# Side-chain replacements in a minibinder against a winged helix-turn-helix regulator

The target is a winged helix-turn-helix transcriptional regulator from Bacillota.

Target sequence: MAELLEVLRSLADETRYKLIKLLLQYDYCVSALAKKLNISESAVSQQLKVLRQAGLIKGDKRGYYTHYYVERQLLQQAAQDLEQLAHLAPRSTACPHPNKGSCRCERREKDE

Starting binder sequence: SLRRVRRMTRRQLRIARRVIRRVGRRSRRRIRRAIREYEELLEFVIQAEQNGEDDEDTEMIFADAAEAMFRRVLA

The two are predicted to dock like this:
């Protein structure tokens, strides 16, 4: 199972992001992806390898062509993980340092 | 295995290099482009072998690209 960071790293490229968007709409083969993105089939295959290593895509071989599709559950899990990250509770305002003078470790309070 | 894909890609590249000598000017340009793409693919396959990325999915992805290029050479 791929980690959140592995999924994010695999999507942090313009070409790979475009590939995922296309593959979410239809299970294309390499030739079709290359045509739609106007890049070589070799370049597509290298990017598909990166996405496969992150677990985001799989292949389904049909005769002479393999059609690729997105593992939506993995993408959905990554979205959930990001939402959880955005909701991390702020730390307490209590300072662990002894307050014996001018030390003031302050954090902004959300409500006050 | 990626070894199999590397050998297949090399064989197809050799064929493309023969074909380019027997075709007209317009086809020669198309096939020369395919030759550059084969050379690029071969580098990716060799890199993946060196990185220990020899699995069934990686083999399939690179083999699909090689087959698609070969269909263009034969057209």
């Amino acid at each position: 199972m791929a980690e959140l960071l592995e999924v994010l790293r695999s999507l942090a490229d313009e070409t790979r992001y475009k590939l995922i968007k296309l593959l979410l709409q239809y299970d294309y083969c390499v030739s079709a992806l290359a045509k739609k993105l106007n890049i070589s089939e070799s370049a597509v295959s290298q990017q598909l390898k990166v996405l496969r290593q992150a677990g985001l895509i799989k292949g389904d071989k049909r005769g002479y062509y393999t059609h690729y599709y997105v593992e939506r559950q993995l993408l959905q899990q990554a979205a959930q993980d990001l939402e959880q990250l955005a909701h991390l509770a702020p730390r307490s305002t209590a300072c662990p340092h002894p307050n014996k003078g001018s030390c003031r470790c302050e954090r902004r309070e959300k409500d006050e | 295995s990626l070894r199999r894909v590397r050998r297949m890609t090399r064989r197809q590249l050799r064929i493309a290099r023969r074909v380019i000598r027997r075709v007209g000017r317009r086809s020669r340009r198309r096939i020369r482009r395919a030759i550059r793409e084969y050379e690029e693919l071969l580098e990716f396959v060799i890199q993946a072998e060196q990185n220990g990325e020899d699995d069934e999915d990686t083999e399939m992805i690179f083999a699909d690209a090689a087959e698609a290029m070969f269909r263009r050479v034969l057209a």

Every structure and binding effect described here is computed, not measured.

Round 1. F62L replaces a phenylalanine on the binder's third helix that rests against target Ser45 and Lys49. The variant is a far poorer predicted binder than the starting design, which serves as the baseline until a replacement improves on it. No reliable bound arrangement emerges, so the new contacts are unknown. Leucine is also hydrophobic, but it may not cover the lysine's long aliphatic stem as a flat ring does.

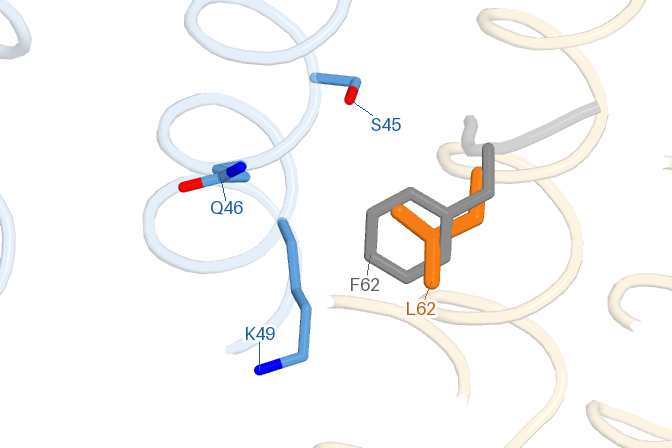
F62L beside target Ser45, Gln46 and Lys49, with the old side chain in gray, the new one in orange and target residues in blue. Only one of the repeated predictions is pictured each time, with dashes for its possible hydrogen bonds; the discussion ignores those that don't recur across predictions.

Round 2. A65I enlarges a third-helix alanine that sits against target Glu41. This is predicted to destabilize the complex greatly, and the baseline stands. The binder can no longer be placed with confidence. A space that suits a methyl group is probably too tight for a branched side chain.

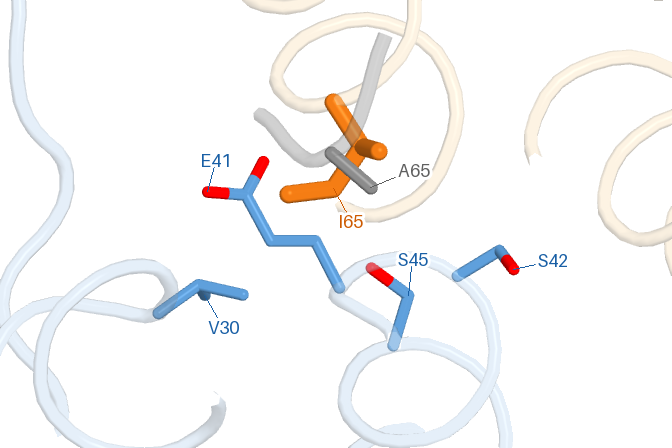
A65I with target Val30, Glu41, Ser42 and Ser45.

Round 3. On the binder's second helix, L41A shortens a leucine that lies against target Ser42. The result is a poorer predicted binder and is set aside. Alanine only grazes Ser42, and packing is also lost between binder Glu40 and target Ser42 and between binder Met69 and target Glu41. The leucine therefore seems to help seat its neighbors.

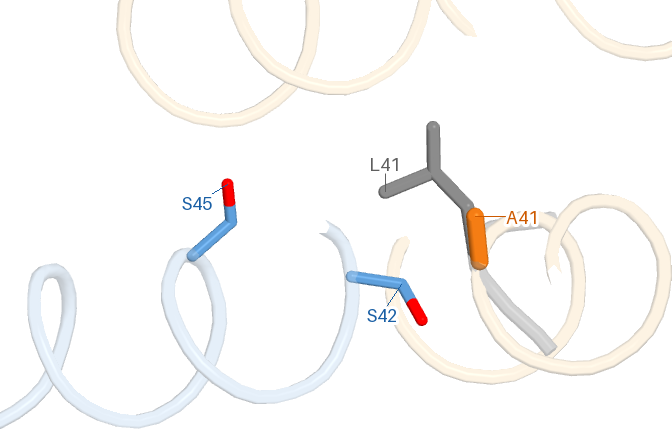
L41A with target Ser42 and Ser45.

Round 4. A68K puts a lysine on the third helix in place of an alanine that touches target Glu41. A large destabilization is predicted, so the baseline is unchanged, and the model gives no dependable view of the new contacts. Placing a positive charge near a glutamate does not guarantee a useful salt bridge: immobilizing and partly desolvating a flexible lysine may cost more than the pairing returns.

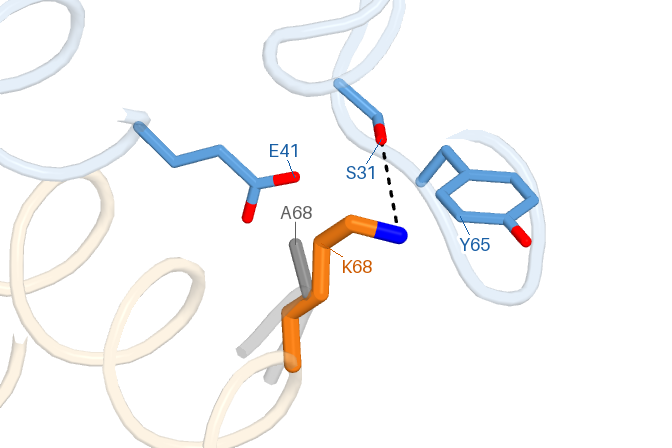
A68K with target Ser31, Glu41 and Tyr65.

Round 5. L41R exchanges the second-helix leucine next to target Ser42 for arginine. This makes a much poorer predicted binder, and leucine stays. With the binder's placement uncertain, the reason can only be inferred, but a long, charged side chain probably fits badly where a compact hydrophobic one sat.

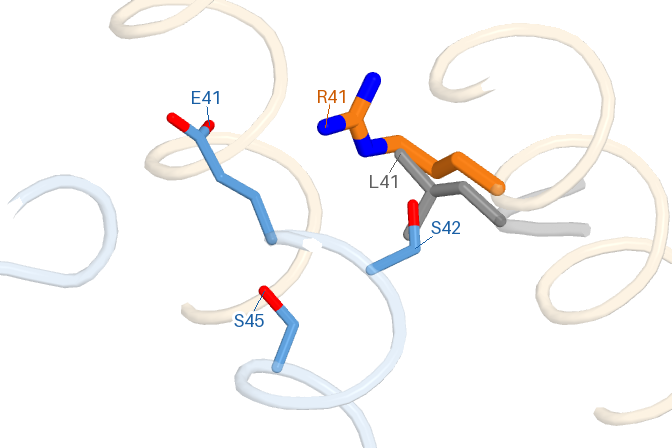
L41R with target Glu41, Ser42 and Ser45.

Round 6. F62W puts a larger aromatic ring at the third-helix position that meets target Ser45 and Lys49. The replacement is predicted to destabilize the complex severely and is dropped. It yields no trustworthy bound structure. Taken with F62L, the result suggests that this site selects for phenylalanine's size and shape, since neither hydrophobicity nor aromaticity alone is enough.

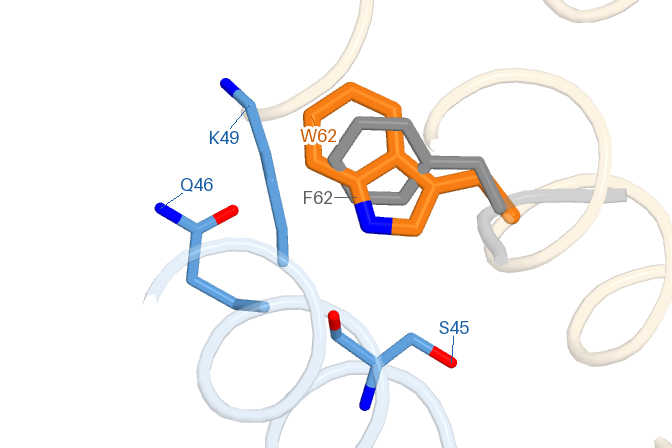
F62W with target Ser45, Gln46 and Lys49.

Round 7. L41S introduces a small polar residue where the second-helix leucine contacts target Ser42. The variant is a far poorer predicted binder, and the baseline holds. How it would sit on the target is unresolved. Serine gives up bulk, as alanine does, and also brings a hydroxyl that needs a partner, which may explain the larger penalty.

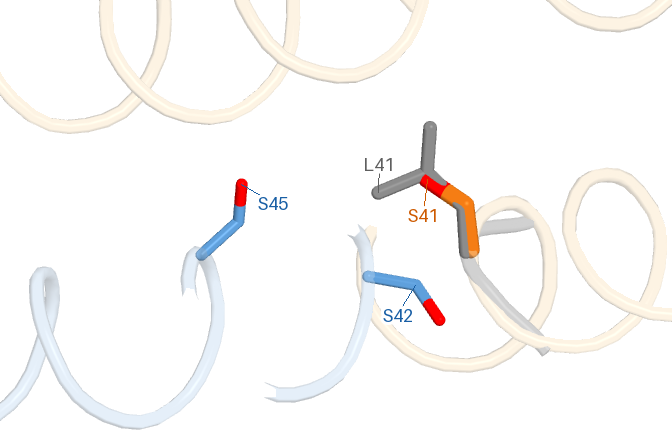
L41S with target Ser42 and Ser45.

Round 8. E40P replaces a second-helix glutamate that hydrogen-bonds to target Ser40 and Ser42 and also leans on the latter. Proline is predicted to destabilize the complex and is not kept. The bound geometry is too uncertain to read. Proline cannot make the glutamate's side-chain bonds, and it lacks the backbone amide hydrogen that a helix relies on, so local distortion is a plausible cause.

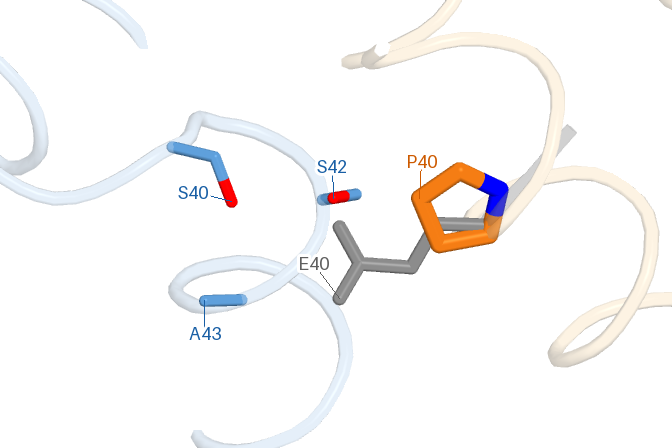
E40P with target Ser40, Ser42 and Ala43.

Round 9. A68H swaps the third-helix alanine beside target Glu41 for histidine. This is a far better predicted binder and becomes the baseline. His68 lies against target Cys29, Val30, Ser31 and Tyr65, a patch the alanine did not reach. Elsewhere, binder Glu37 gains a hydrogen bond to the backbone of target Glu41, while binder Asp64 settles against target Thr66 and moves its hydrogen bond from that residue's side chain to its backbone. A flat, largely neutral ring probably fills this partly polar patch in a way that the flexible, charged lysine of round 4 cannot.

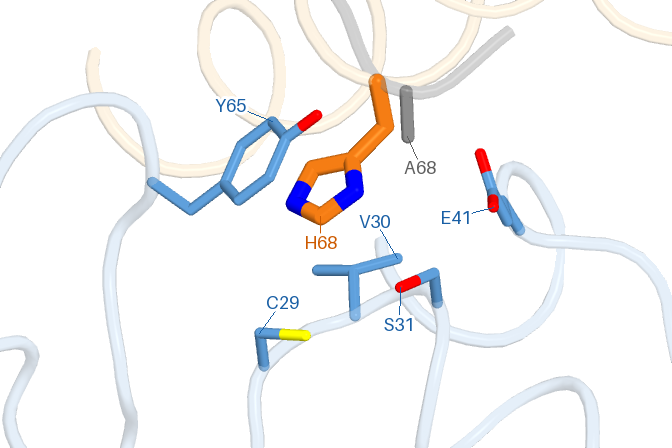
A68H with target Cys29, Val30, Ser31, Glu41 and Tyr65.

Round 10. With His68 in place, M69R changes the adjacent methionine, which rests on target Glu41 and Ser42. The complex is predicted to be strongly destabilized, so methionine remains. No convincing binding arrangement is found. Methionine's nonpolar fit seems to be worth more here than a possible charge pairing with the target glutamate.

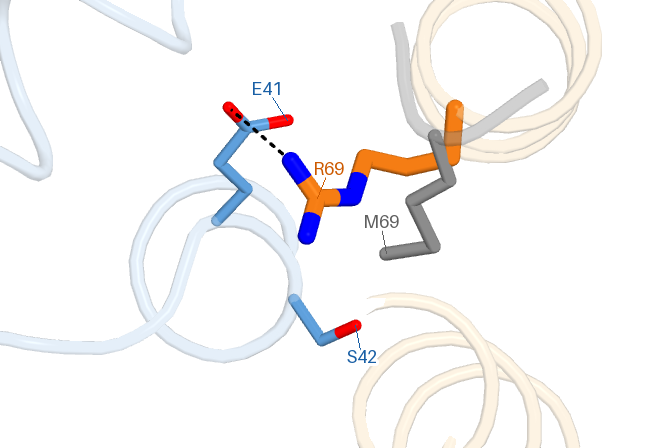
M69R with target Glu41 and Ser42.

Round 11. R33M removes the charge from a second-helix position that has no persistent contact with the target. Predicted binding is essentially unchanged, and the baseline keeps its arginine. Methionine does not engage the target either, and a new contact between binder Glu67 and target Tyr64 brings no evident benefit. The position probably lies too far out to matter much.

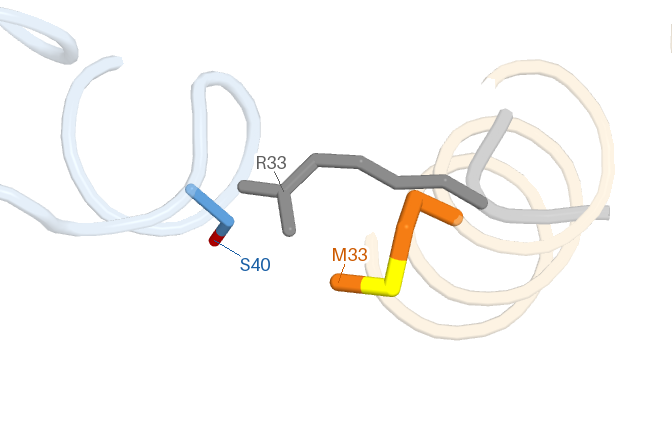
R33M with target Ser40.

Round 12. D57L replaces a third-helix aspartate that, in the current baseline, both touches target Arg52 and forms a salt bridge with it. The outcome is a much poorer predicted binder, which is discarded. Leucine contacts target Arg52, Lys58 and Tyr68. Binder Asp55 picks up a salt bridge to Arg52 and a hydrogen bond to target Gln53, and binder Glu53 gains packing against target Lys49. Farther along the helix, however, His68 loses target Cys29 and Val30, and binder Glu67 loses target Tyr65. The original salt bridge may help position the whole helix, a role that the added contacts do not appear to fill.

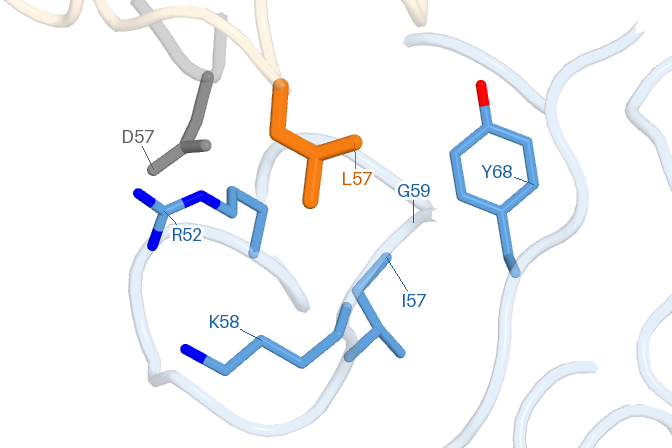
D57L with target Arg52, Ile57, Lys58, Gly59 and Tyr68.

Round 13. E67L puts leucine in place of a third-helix glutamate lying against target Tyr65. The variant is neither a better nor a poorer predicted binder to any clear degree, and it is not carried forward. Leucine merely brushes target Tyr64 and Tyr65, and binder His68 loses its contact with target Val30. The added hydrophobic surface probably buries too little to help.

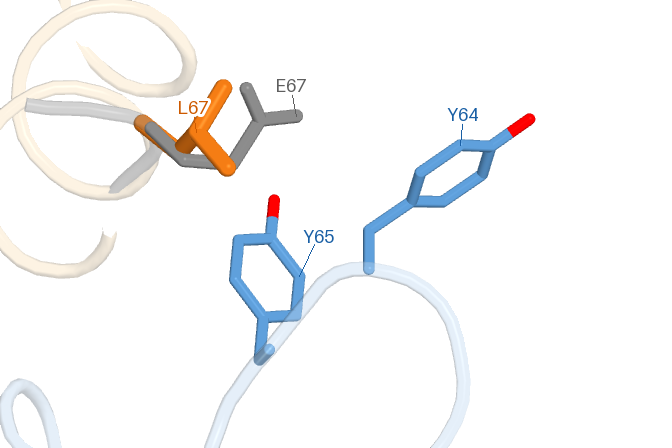
E67L with target Tyr64 and Tyr65.

Round 14. R71M changes a third-helix arginine that lies along target Tyr64 and Tyr65. The predicted stability of the complex stays about level, so the baseline is retained. Methionine meets the same tyrosines, although binder Glu67 loses its contact with Tyr65. This suggests that a long side chain against the rings is sufficient and that the charge is dispensable.

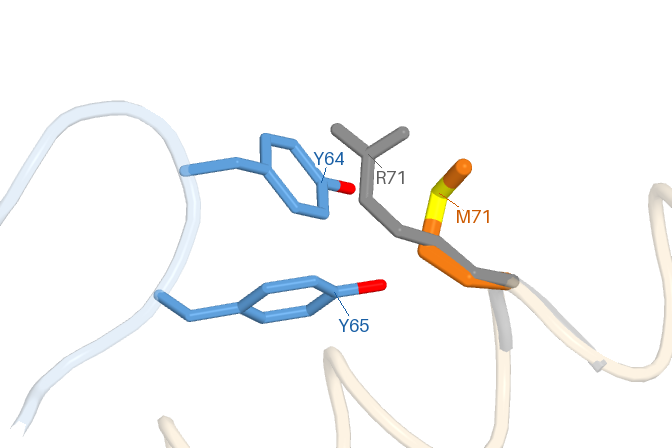
R71M with target Tyr64 and Tyr65.

Round 15. L41I substitutes an isomer for the second-helix leucine, which in this baseline only skims target Ser42 and Ser45. The change is predicted to destabilize the complex greatly and is rejected. Isoleucine still grazes Ser42. Binder Glu37 gains hydrogen bonds to target Ser42 and no longer sits close to the like charge of target Glu41, and binder Asp64 gains a salt bridge to target Lys61. Meanwhile, binder Glu40 and Asp64 lose their packing against target Ser42 and Thr66, respectively. These mixed changes do not explain so large a penalty, though branching next to the backbone may disturb how the helix packs.

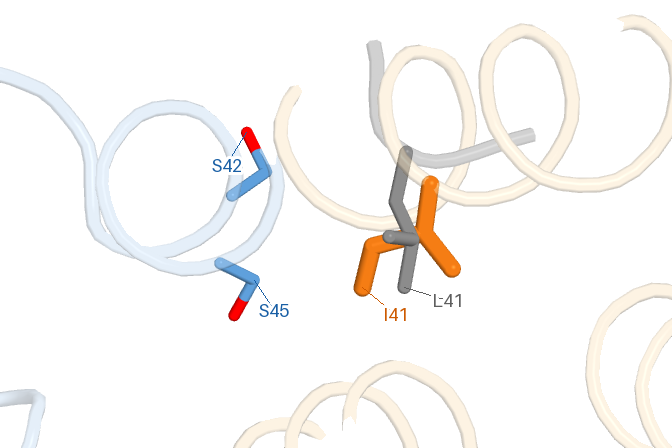
L41I with target Ser42 and Ser45.

Round 16. E40D shortens the second-helix glutamate that hydrogen-bonds to target Ser40 and Ser42. Little changes in predicted binding, and glutamate is retained. Aspartate loses those bonds and keeps only a glancing contact with Ser42, while binder Glu37 gains packing against target Glu41 and a hydrogen bond to the Ser42 backbone. The lost bonds seem to be either modest in value or compensated, which supports helix distortion as the problem with proline in round 8.

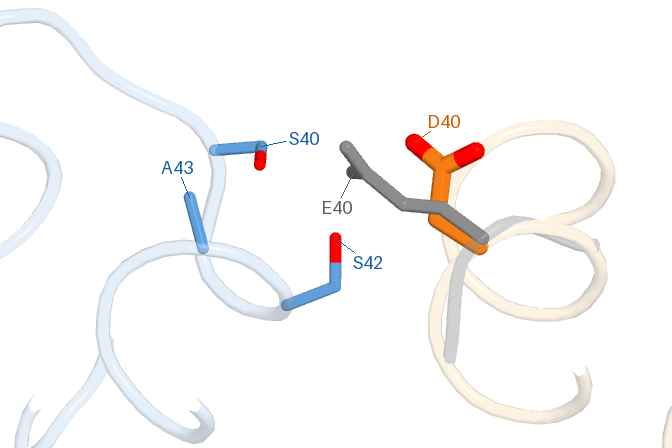
E40D with target Ser40, Ser42 and Ala43.

Round 17. L41Q places glutamine at the second-helix position where leucine lightly touches target Ser42 and Ser45. A far poorer predicted binder results, leaving the baseline as it is. The model cannot settle on a bound arrangement. Since alanine, arginine, serine, isoleucine and glutamine all fall short, leucine's shape and hydrophobicity probably support the binder's own packing beneath the interface.

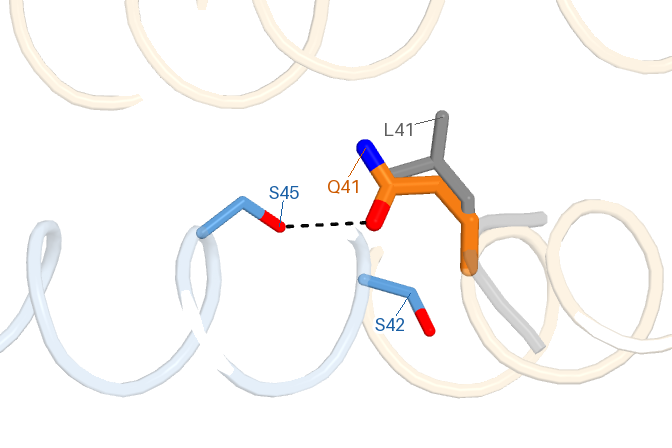
L41Q with target Ser42 and Ser45.

Round 18. E37D shortens a second-helix glutamate that touches target Ser40 and hydrogen-bonds to the backbone of target Glu41, close to that residue's negative charge. The replacement is predicted to stabilize the complex and joins the baseline. Asp37 rests against Glu41 and hydrogen-bonds to the backbones of target Glu41 and Ser42 and to the Ser42 side chain. Binder Leu41 also regains firmer contact with Ser42. The like charges remain close, so the gain probably comes from geometry: the shorter side chain presents its carboxylate to the start of a target helix, where free backbone amides welcome an acceptor.

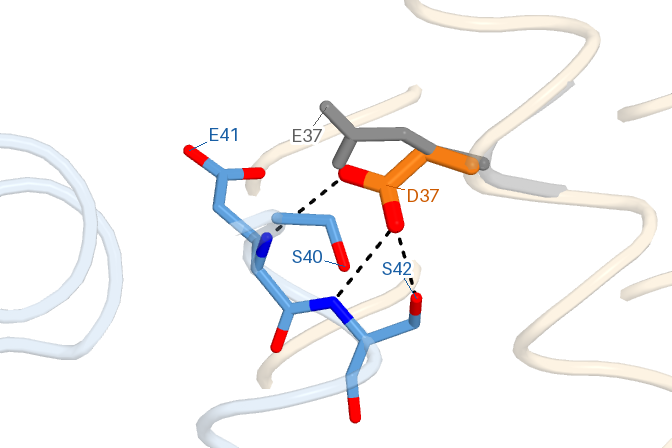
E37D with target Ser40, Glu41 and Ser42.

The best design overall carries A68H and E37D. It is a far better predicted binder than the starting design, and its interface is modelled with confidence.

Final binder sequence: SLRRVRRMTRRQLRIARRVIRRVGRRSRRRIRRAIRDYEELLEFVIQAEQNGEDDEDTEMIFADAAEHMFRRVLA

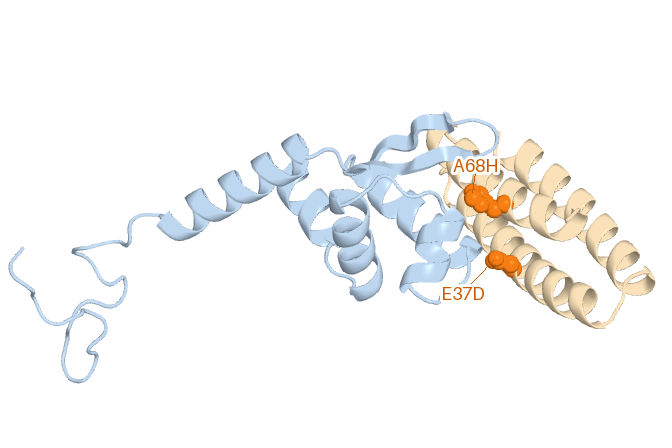
The whole final complex, with the target in pale blue, the binder in pale orange and the side chains changed by E37D and A68H as orange spheres.

Against this target, the predictions favor a histidine ring at binder position 68 to cover target Cys29, Val30, Ser31 and Tyr65, and a short hydrogen-bond acceptor, aspartate, at position 37 to meet the backbone of target Glu41 and Ser42. They also favor keeping a closely fitted nonpolar set on the binder: Leu41 by target Ser42, Phe62 on target Ser45 and Lys49, the small Ala65, and Met69 on target Glu41 and Ser42. At position 57 they prefer an aspartate paired with target Arg52.

Other modelled contacts are untested by replacement. Binder Phe44 covers target Ser42 and Gln46, binder Ile61 sits among target Ser45, Leu48, Arg52 and Tyr68, and binder Asp64 hydrogen-bonds to target Thr66 and Tyr68. Binder Glu53 and Arg72 form salt bridges with target Lys49 and Glu41, respectively.

The predictions tolerate, without rewarding, methionine at binder positions 33 and 71, leucine at 67 and aspartate at 40. They disfavor proline at 40, leucine at 57, isoleucine at 65, and every alternative tried at 41 and 62, including seemingly conservative ones. They also weigh against positive side chains at 41, 68 and 69, even with the target's negatively charged Glu41 nearby.